The target is a YugN-like family protein from Bacilli.

Target sequence: MYFENTNLENLTADQELIVSVMKKNGLECDGGWDYERMTFDKRFDTREGRYYLRVFSYAKSGDVGAHDAILTLMKPVLGKYYYPHGVEYGDDEVYPAHLVKKCEEILKKVKLDLEAFKIHA

The site spans several strands and their adjoining loops, mixing aromatic and charged side chains. The binder is a helical miniprotein of 88 residues.

Starting sequence: SGRERELLRVIRELERRMNTEQYLTMYQVKEALRKVIGMKRDGASEEAIEEVKRYLYAKERRVREKIKGSPELRRLFERFERLARGFG

Co-folded model of the target and the binder:
């Protein structure tokens, strides 16, 4: 499922700031095969299953991973993990209401932190 | 490896050109392919590997559907698929 009302989509900031704010809020970048994109993940292990909150990004300028990169955030998503395949994001998946609310709170905090640091940076 | 490096270069070219919906489906392909590679390296059973491959191939078909309007993305994705076939 997409999170439509986070105001994170198209937010542009220094990569170092974004990485720091995401990490503060429990979203980590694993650095796998993310060359032109940087992916921020938070895993949830619930009684209903394993879920991932993901925020993707791309380089507006510079190279992803370089210290001077500028990233633009993409629309946040929540997906359900199906062992051993991967994560499904479809609207037909069951997303626990408590988890959706928790993800909305996290994304709101990410937005506020990015605004606070961007102003004072 | 040289094959893995070329695969990553092709993934880079794909991702530069994809919109959000195309990228999300491509991300599922990348995850499944990484899983297959790791399972083979770690000596997982052929049955377990084949299950993940069926998922991988299904998601590759989904990417092909989403990119069919772009000749450039089609050429790049065909190159990706050829490079990935070493896991078949």
């Amino acid at each position: 499922m997409y999170f439509e009302n986070t105001n994170l989509e198209n937010l542009t900031a220094d990569q170092e700031l974004i990485v720091s704010v995401m990490k503060k809020n429990g979203l980590e970048c694993d650095g796998g095969w993310d060359y032109e994109r940087m992916t921020f993940d938070k895993r949830f292990d619930t009684r209903e299953g394993r879920y991932y909150l993901r925020v993707f990004s791309y380089a507006k300028s510079g190279d992803v991973g370089a210290h001077d990169a500028i990233l633009t955030l993409m629309k946040p998503v929540l997906g359900k993990y199906y062992y051993p395949h991967g994560v499904e994001y479809g609207d037909d998946e069951v997303y626990p209401a408590h988890l959706v609310k928790k993800c909305e709170e996290i994304l709101k905090k990410v937005k506020l932190d990015l605004e606070a640091f961007k102003i004072h940076a | 490896s040289g094959r893995e490096r070329e695969l990553l270069r092709v993934i880079r070219e794909l991702e530069r050109r994809m919109n959000t919906e195309q990228y999300l489906t491509m991300y599922q392909v990348k995850e499944a392919l990484r899983k297959v590679i790791g399972m083979k390296r770690d000596g997982a059973s052929e049955e377990a590997i084949e299950e993940v491959k069926r998922y991988l191939y299904a998601k590759e078909r989904r990417v092909r559907e989403k990119i069919k309007g772009s000749p450039e993305l089609r050429r790049l994705f065909e190159r990706f698929e050829r490079l990935a076939r070493g896991f078949g």

Every structure and outcome here is a computed estimate, plausible but never measured. Each design modifies the working design, the best so far, and is compared with it. Substitutions are always in the binder.

## Design 1

What happens with aspartate in place of Glu21 and lysine in place of Gln28?

Result: Predicted affinity falls, and the binder cannot be placed reliably. In helix 2, Glu21 only grazes target Tyr2, whereas Gln28 hydrogen-bonds to target Glu88 and the Val87 backbone. Losing those bonds is the likelier cause.

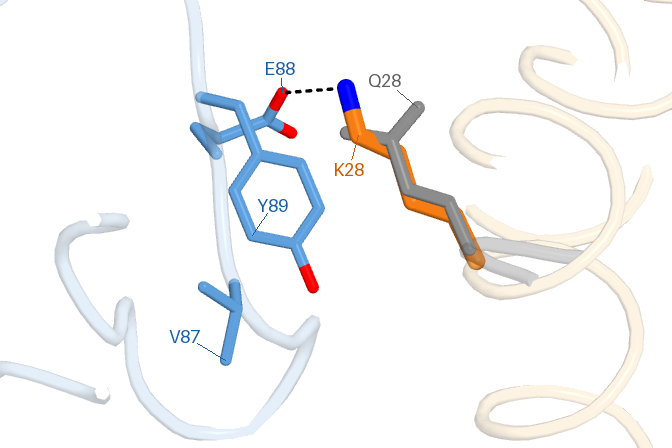
Lysine (orange) in place of Gln28 (gray), with target Val87, Glu88 and Tyr89 (blue). Here and below, any dashes link polar atoms that lie close in one sampled model; the discussion ignores those that don't recur across predictions.

## Design 2

How does the binder fare with aspartate in place of Tyr27 and leucine in place of Arg34?

Result: The predicted loss is large, with no dependable binding arrangement. Tyr27 lies against target strand residues Thr39, Arg54 and Phe56, while Arg34 pairs with target Asp30 and touches Trp33. Removing either the ring or the salt bridge could be costly.

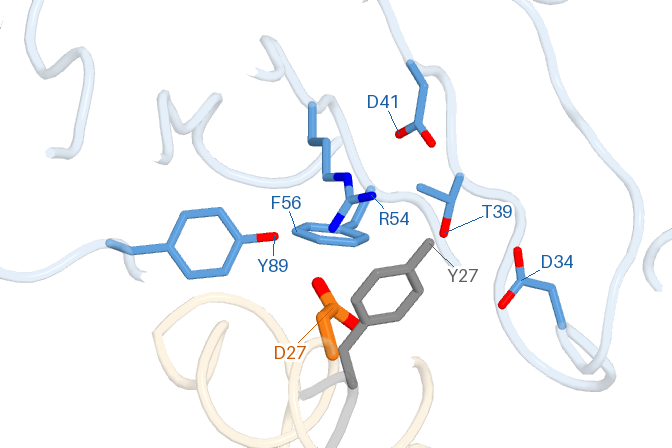
Aspartate in place of Tyr27, overlaid on the earlier pose, near target Thr39, Arg54 and Phe56.

## Design 3

What does phenylalanine in place of Tyr27 do?

Result: Predicted binding is essentially unchanged, and tyrosine stays. Phenylalanine meets the same target residues, Thr39, Arg54 and Phe56, suggesting that the hydroxyl adds little.

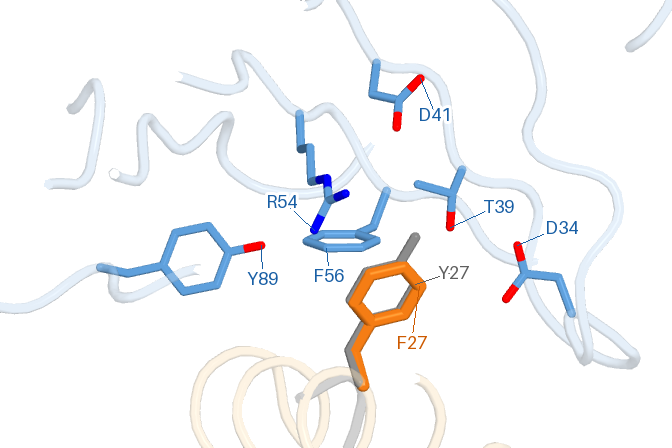
Phenylalanine in place of Tyr27, near target Thr39, Arg54 and Phe56.

## Design 4

What about tryptophan in place of Tyr27 and lysine in place of Arg34?

Result: This is a poorer predicted binder, and its placement is uncertain. Tryptophan may be too bulky beside target Phe56, or lysine may not reproduce arginine's contacts with target Asp30 and Trp33.

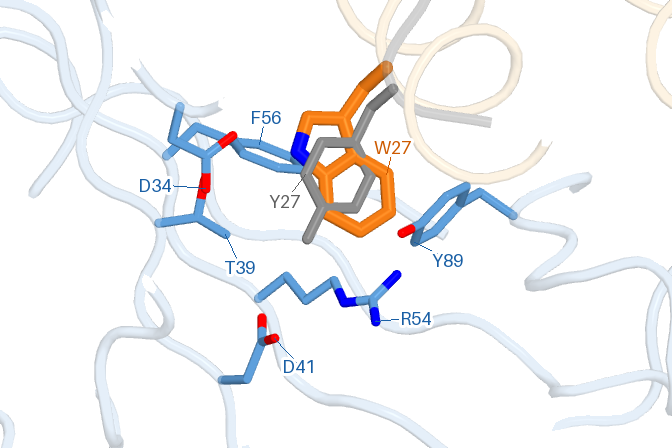
Tryptophan in place of Tyr27, near target Thr39, Arg54 and Phe56.

## Design 5

What follows from tyrosine in place of Val52 and glutamine in place of Tyr55?

Result: Predicted affinity holds about level, and neither is adopted. These helix 3 positions still touch target Pro84 and His85, respectively. Tyr55's hydrogen bond to target Glu88 disappears, perhaps offset by a new salt bridge from binder Glu15 to target Arg37.

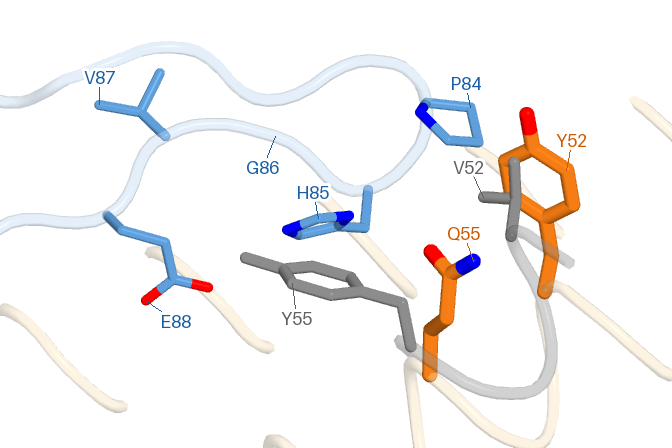
Tyrosine in place of Val52 and glutamine in place of Tyr55, near target Pro84, His85 and Glu88.

## Design 6

What is the effect of valine in place of Arg16 and leucine in place of Lys35?

Result: The pair is predicted to diminish binding and yields no trustworthy complex. Arg16, in helix 1, rests against target Glu36, while Lys35, in helix 2, skims target Tyr83 and Pro84. Removing positive charge near a glutamate may contribute.

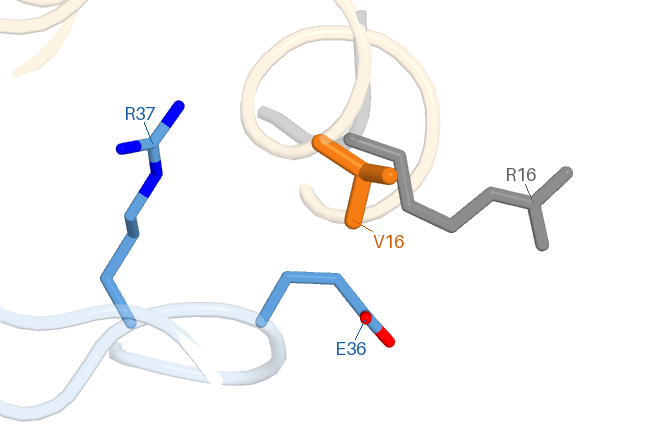
Valine in place of Arg16, overlaid on the earlier pose, near target Glu36 and Arg37.

## Design 7

What happens with tyrosine in place of Ala32?

Result: Predicted affinity rises, and this becomes the working design. Alanine hardly reaches target His85 from helix 2. Tyrosine lies against target His85 and Gly86 and hydrogen-bonds to Glu88 and the Val87 backbone. These additions apparently outweigh losses elsewhere, including binder Arg34's salt bridge to target Asp30 and binder Tyr55's bond to target Glu88.

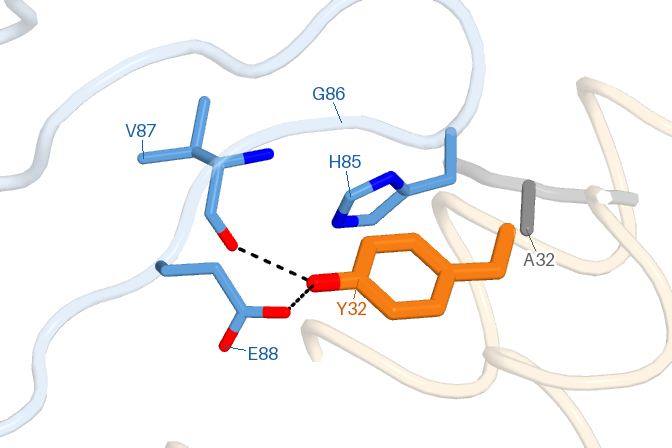
Tyrosine in place of Ala32, near target His85, Gly86, Val87 and Glu88.

## Design 8

How does the binder fare with tyrosine in place of Gln28 and leucine in place of Glu51?

Result: Predicted affinity falls sharply, leaving the binder's position unresolved. Glu51 has only marginal contact with target Pro84, so suspicion rests on losing Gln28's hydrogen bonds to target Val87 and Glu88.

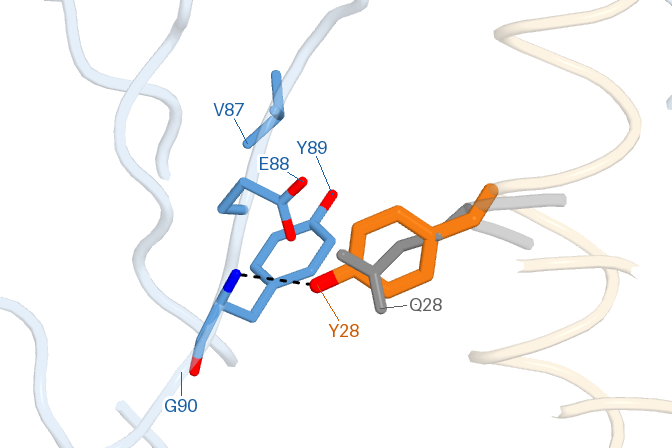
Tyrosine in place of Gln28, near target Val87, Glu88 and Tyr89.

## Design 9

What does leucine in place of Tyr32 do?

Result: It brings a predicted loss. Leucine still touches target His85 but gives up Gly86 and the hydrogen bonds to Val87 and Glu88. Hydrophobic bulk alone seems unable to replace a ring tipped with a hydroxyl.

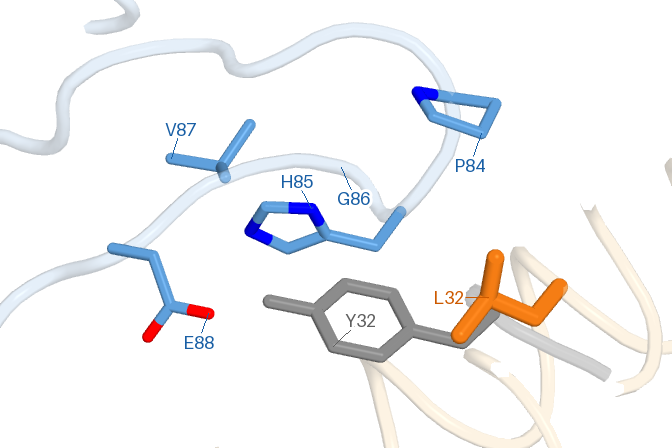
Leucine in place of Tyr32, near target His85, Gly86, Val87 and Glu88.

## Design 10

What about aspartate in place of Leu24 and arginine in place of Glu51?

Result: Predicted binding weakens. Leu24, in helix 2, nestles among target Tyr2, Phe56, Val77 and Tyr89. Aspartate keeps Phe56 and hydrogen-bonds to Tyr2 but loses the other two, and its charge probably suits this hydrophobic patch poorly. Binder Arg51 makes no lasting contact.

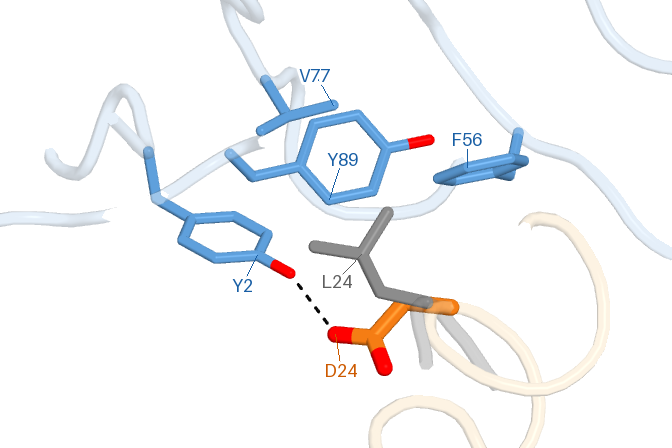
Aspartate in place of Leu24, near target Tyr2, Phe56, Val77 and Tyr89.

## Design 11

What follows from methionine in place of Tyr23?

Result: This helix 2 substitution gives a poorer predicted binder. Methionine retains target Phe56 and Met74 but loses Arg37, suggesting that a flat ring supports that arginine better than a flexible chain does.

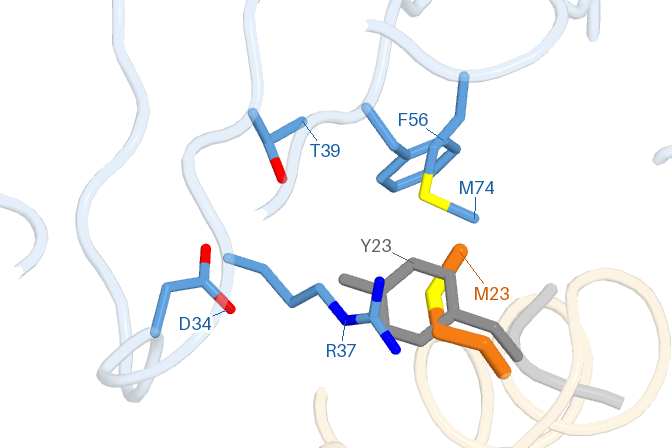
Methionine in place of Tyr23, near target Arg37, Phe56 and Met74.

## Design 12

What is the effect of tyrosine in place of Lys35?

Result: There is a large predicted loss, and no reliable complex emerges. Lysine's contact with target Pro84 hardly explains so much, though a rigid ring might crowd that loop.

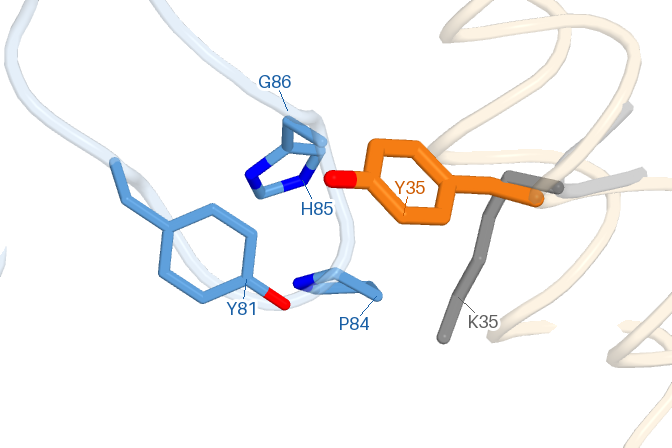
Tyrosine in place of Lys35, near target Tyr81, Pro84 and His85.

## Design 13

What happens with aspartate in place of Leu24 and methionine in place of Lys35?

Result: Together they are predicted to diminish binding greatly, with no convincing placement. Leucine's hydrophobic contacts around target Phe56 are again sacrificed. The drop exceeds that in design 10, hinting that replacing the lysine beside target Pro84 adds a cost.

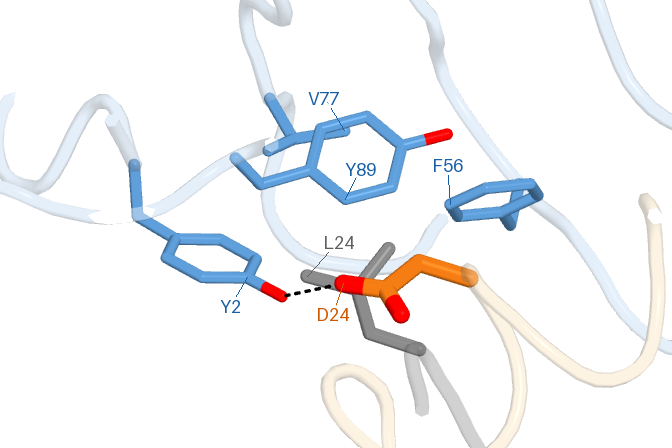
Aspartate in place of Leu24, near target Tyr2, Phe56, Val77 and Tyr89.

## Design 14

How does the binder fare with asparagine in place of Arg12 and valine in place of Ile37?

Result: There is a predicted gain, and both enter the working design. Asparagine, in helix 1, gives up arginine's salt bridge to target Glu36, while valine, in helix 2, stays against target Trp33. Elsewhere, binder Glu15 gains a salt bridge to target Arg37. These mixed changes do not clearly explain the gain or credit either substitution.

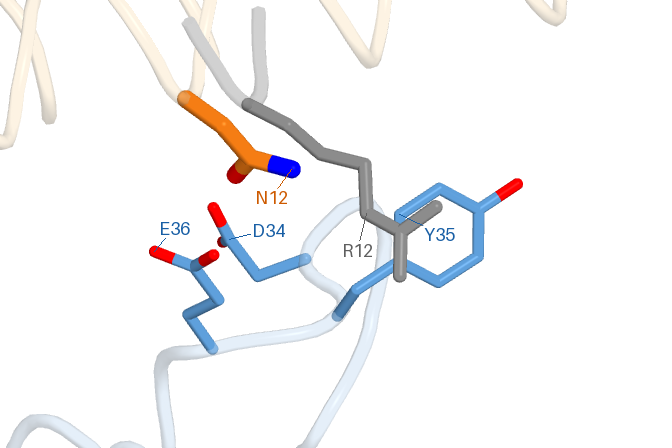
Asparagine in place of Arg12, near target Asp34, Tyr35 and Glu36.

## Design 15

What about methionine in place of Glu4 and proline in place of Ser45?

Result: The pair is predicted to boost binding, and both are carried forward. Glu4 has no consistent partner, whereas methionine reaches target Trp33, plausibly extending helix 1's hydrophobic cover of that ring. Position 45 stays off the interface, but proline could help by stiffening its loop.

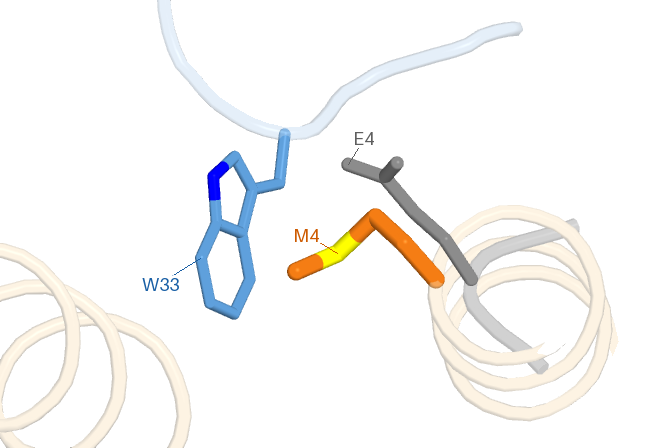
Methionine in place of Glu4, near target Trp33.

## Design 16

What follows from threonine in place of Lys35 and asparagine in place of Tyr55?

Result: This is a much poorer predicted binder. Position 35 still brushes target Pro84 and His85, and position 55 still meets His85. Binder Tyr32 loses its bond to the target's Val87 backbone, but the contacts otherwise leave the size of the drop unexplained.

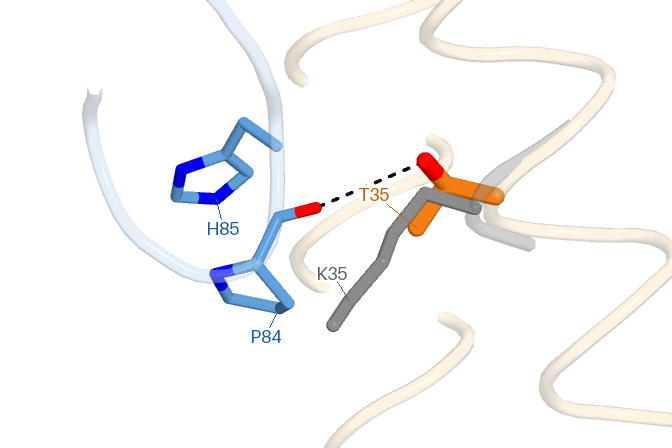
Threonine in place of Lys35, near target Pro84 and His85.

## Design 17

What does tyrosine in place of Gln28 do on its own?

Result: Predicted affinity falls steeply, and the binding geometry becomes uncertain. This substitution alone could therefore account for design 8. The ring probably cannot fit where glutamine bonds to target Val87 and Glu88 and lies against Tyr89.

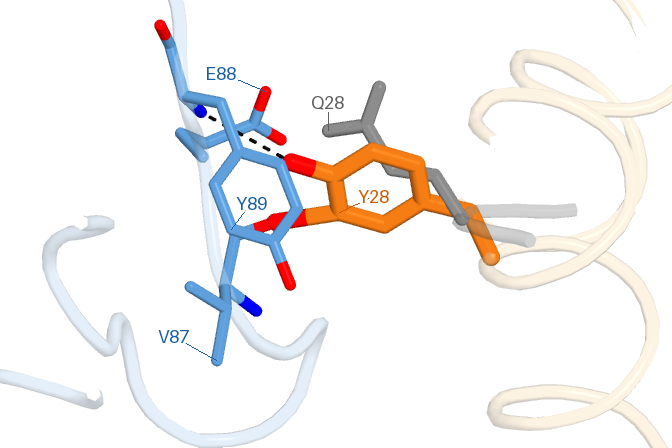
Tyrosine in place of Gln28, near target Val87, Glu88 and Tyr89.

## Design 18

What is the effect of tyrosine in place of Leu7 and arginine in place of Gln28?

Result: A large predicted loss follows, without a credible complex. Tyrosine may disturb helix 1's fit against target Trp33. Arginine, like lysine earlier, may miss glutamine's hydrogen-bond geometry despite complementing the charge of target Glu88.

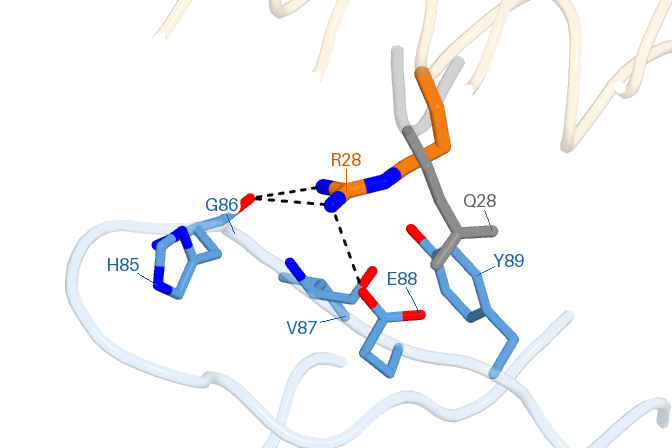
Arginine in place of Gln28, near target Val87, Glu88 and Tyr89.

## Design 19

What happens with tyrosine in place of Thr20 and leucine in place of Tyr32?

Result: Predicted affinity falls. Thr20 touches only target Tyr2, and tyrosine adds Phe56, Met74, Lys75 and Val77, with a hydrogen bond to the Lys75 backbone. Leucine, however, again forfeits the bonds to target Val87 and Glu88, which probably outweighs any benefit.

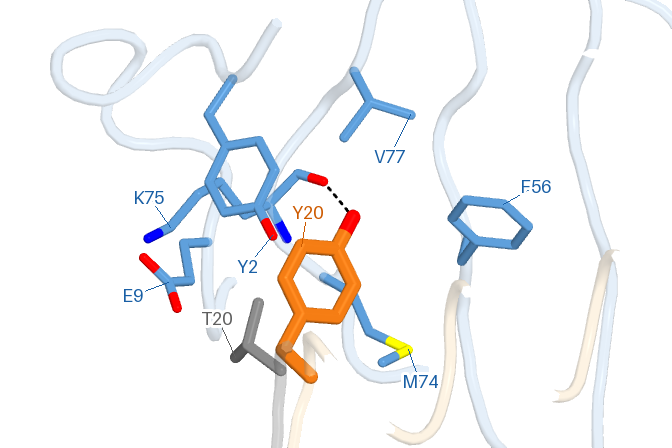
Tyrosine in place of Thr20, near target Tyr2, Phe56, Met74, Lys75 and Val77.

## What the predictions favor

Design 15 is the best overall and a far better predicted binder than the start. It carries Met4, Asn12, Tyr32, Val37 and Pro45.

Final sequence: SGRMRELLRVINELERRMNTEQYLTMYQVKEYLRKVVGMKRDGAPEEAIEEVKRYLYAKERRVREKIKGSPELRRLFERFERLARGFG

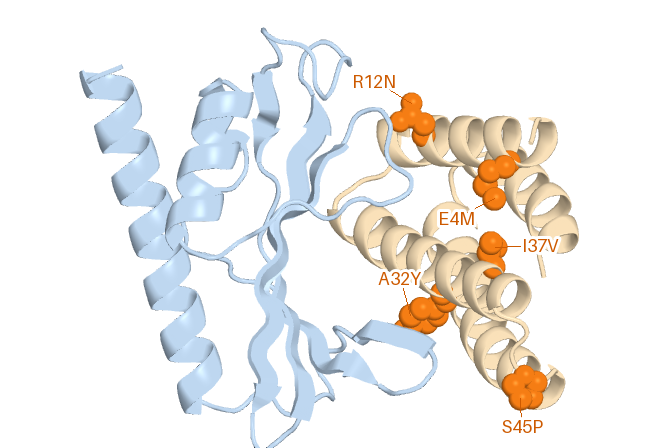
The final complex, with the target pale blue, the binder pale orange and side chains that differ from the start as orange spheres.

The predictions favor an interface centered on helix 2, with glutamine at binder position 28 and tyrosine at 32 hydrogen-bonding to target Glu88 and the Val87 backbone. Around target Phe56, they favor hydrophobic leucine at binder position 24, tyrosine at 23, and tyrosine or phenylalanine at 27. Target Trp33 is covered by the binder's nonpolar Met4, Leu7, Leu8, Leu33 and Val37, while binder Glu15, Lys30, Glu31 and Lys59 supply salt bridges.

They argue against rings or long positive side chains at binder position 28, aspartate at 24 or 27, leucine at 32, and replacing Lys35, although several of these warnings rest on paired substitutions.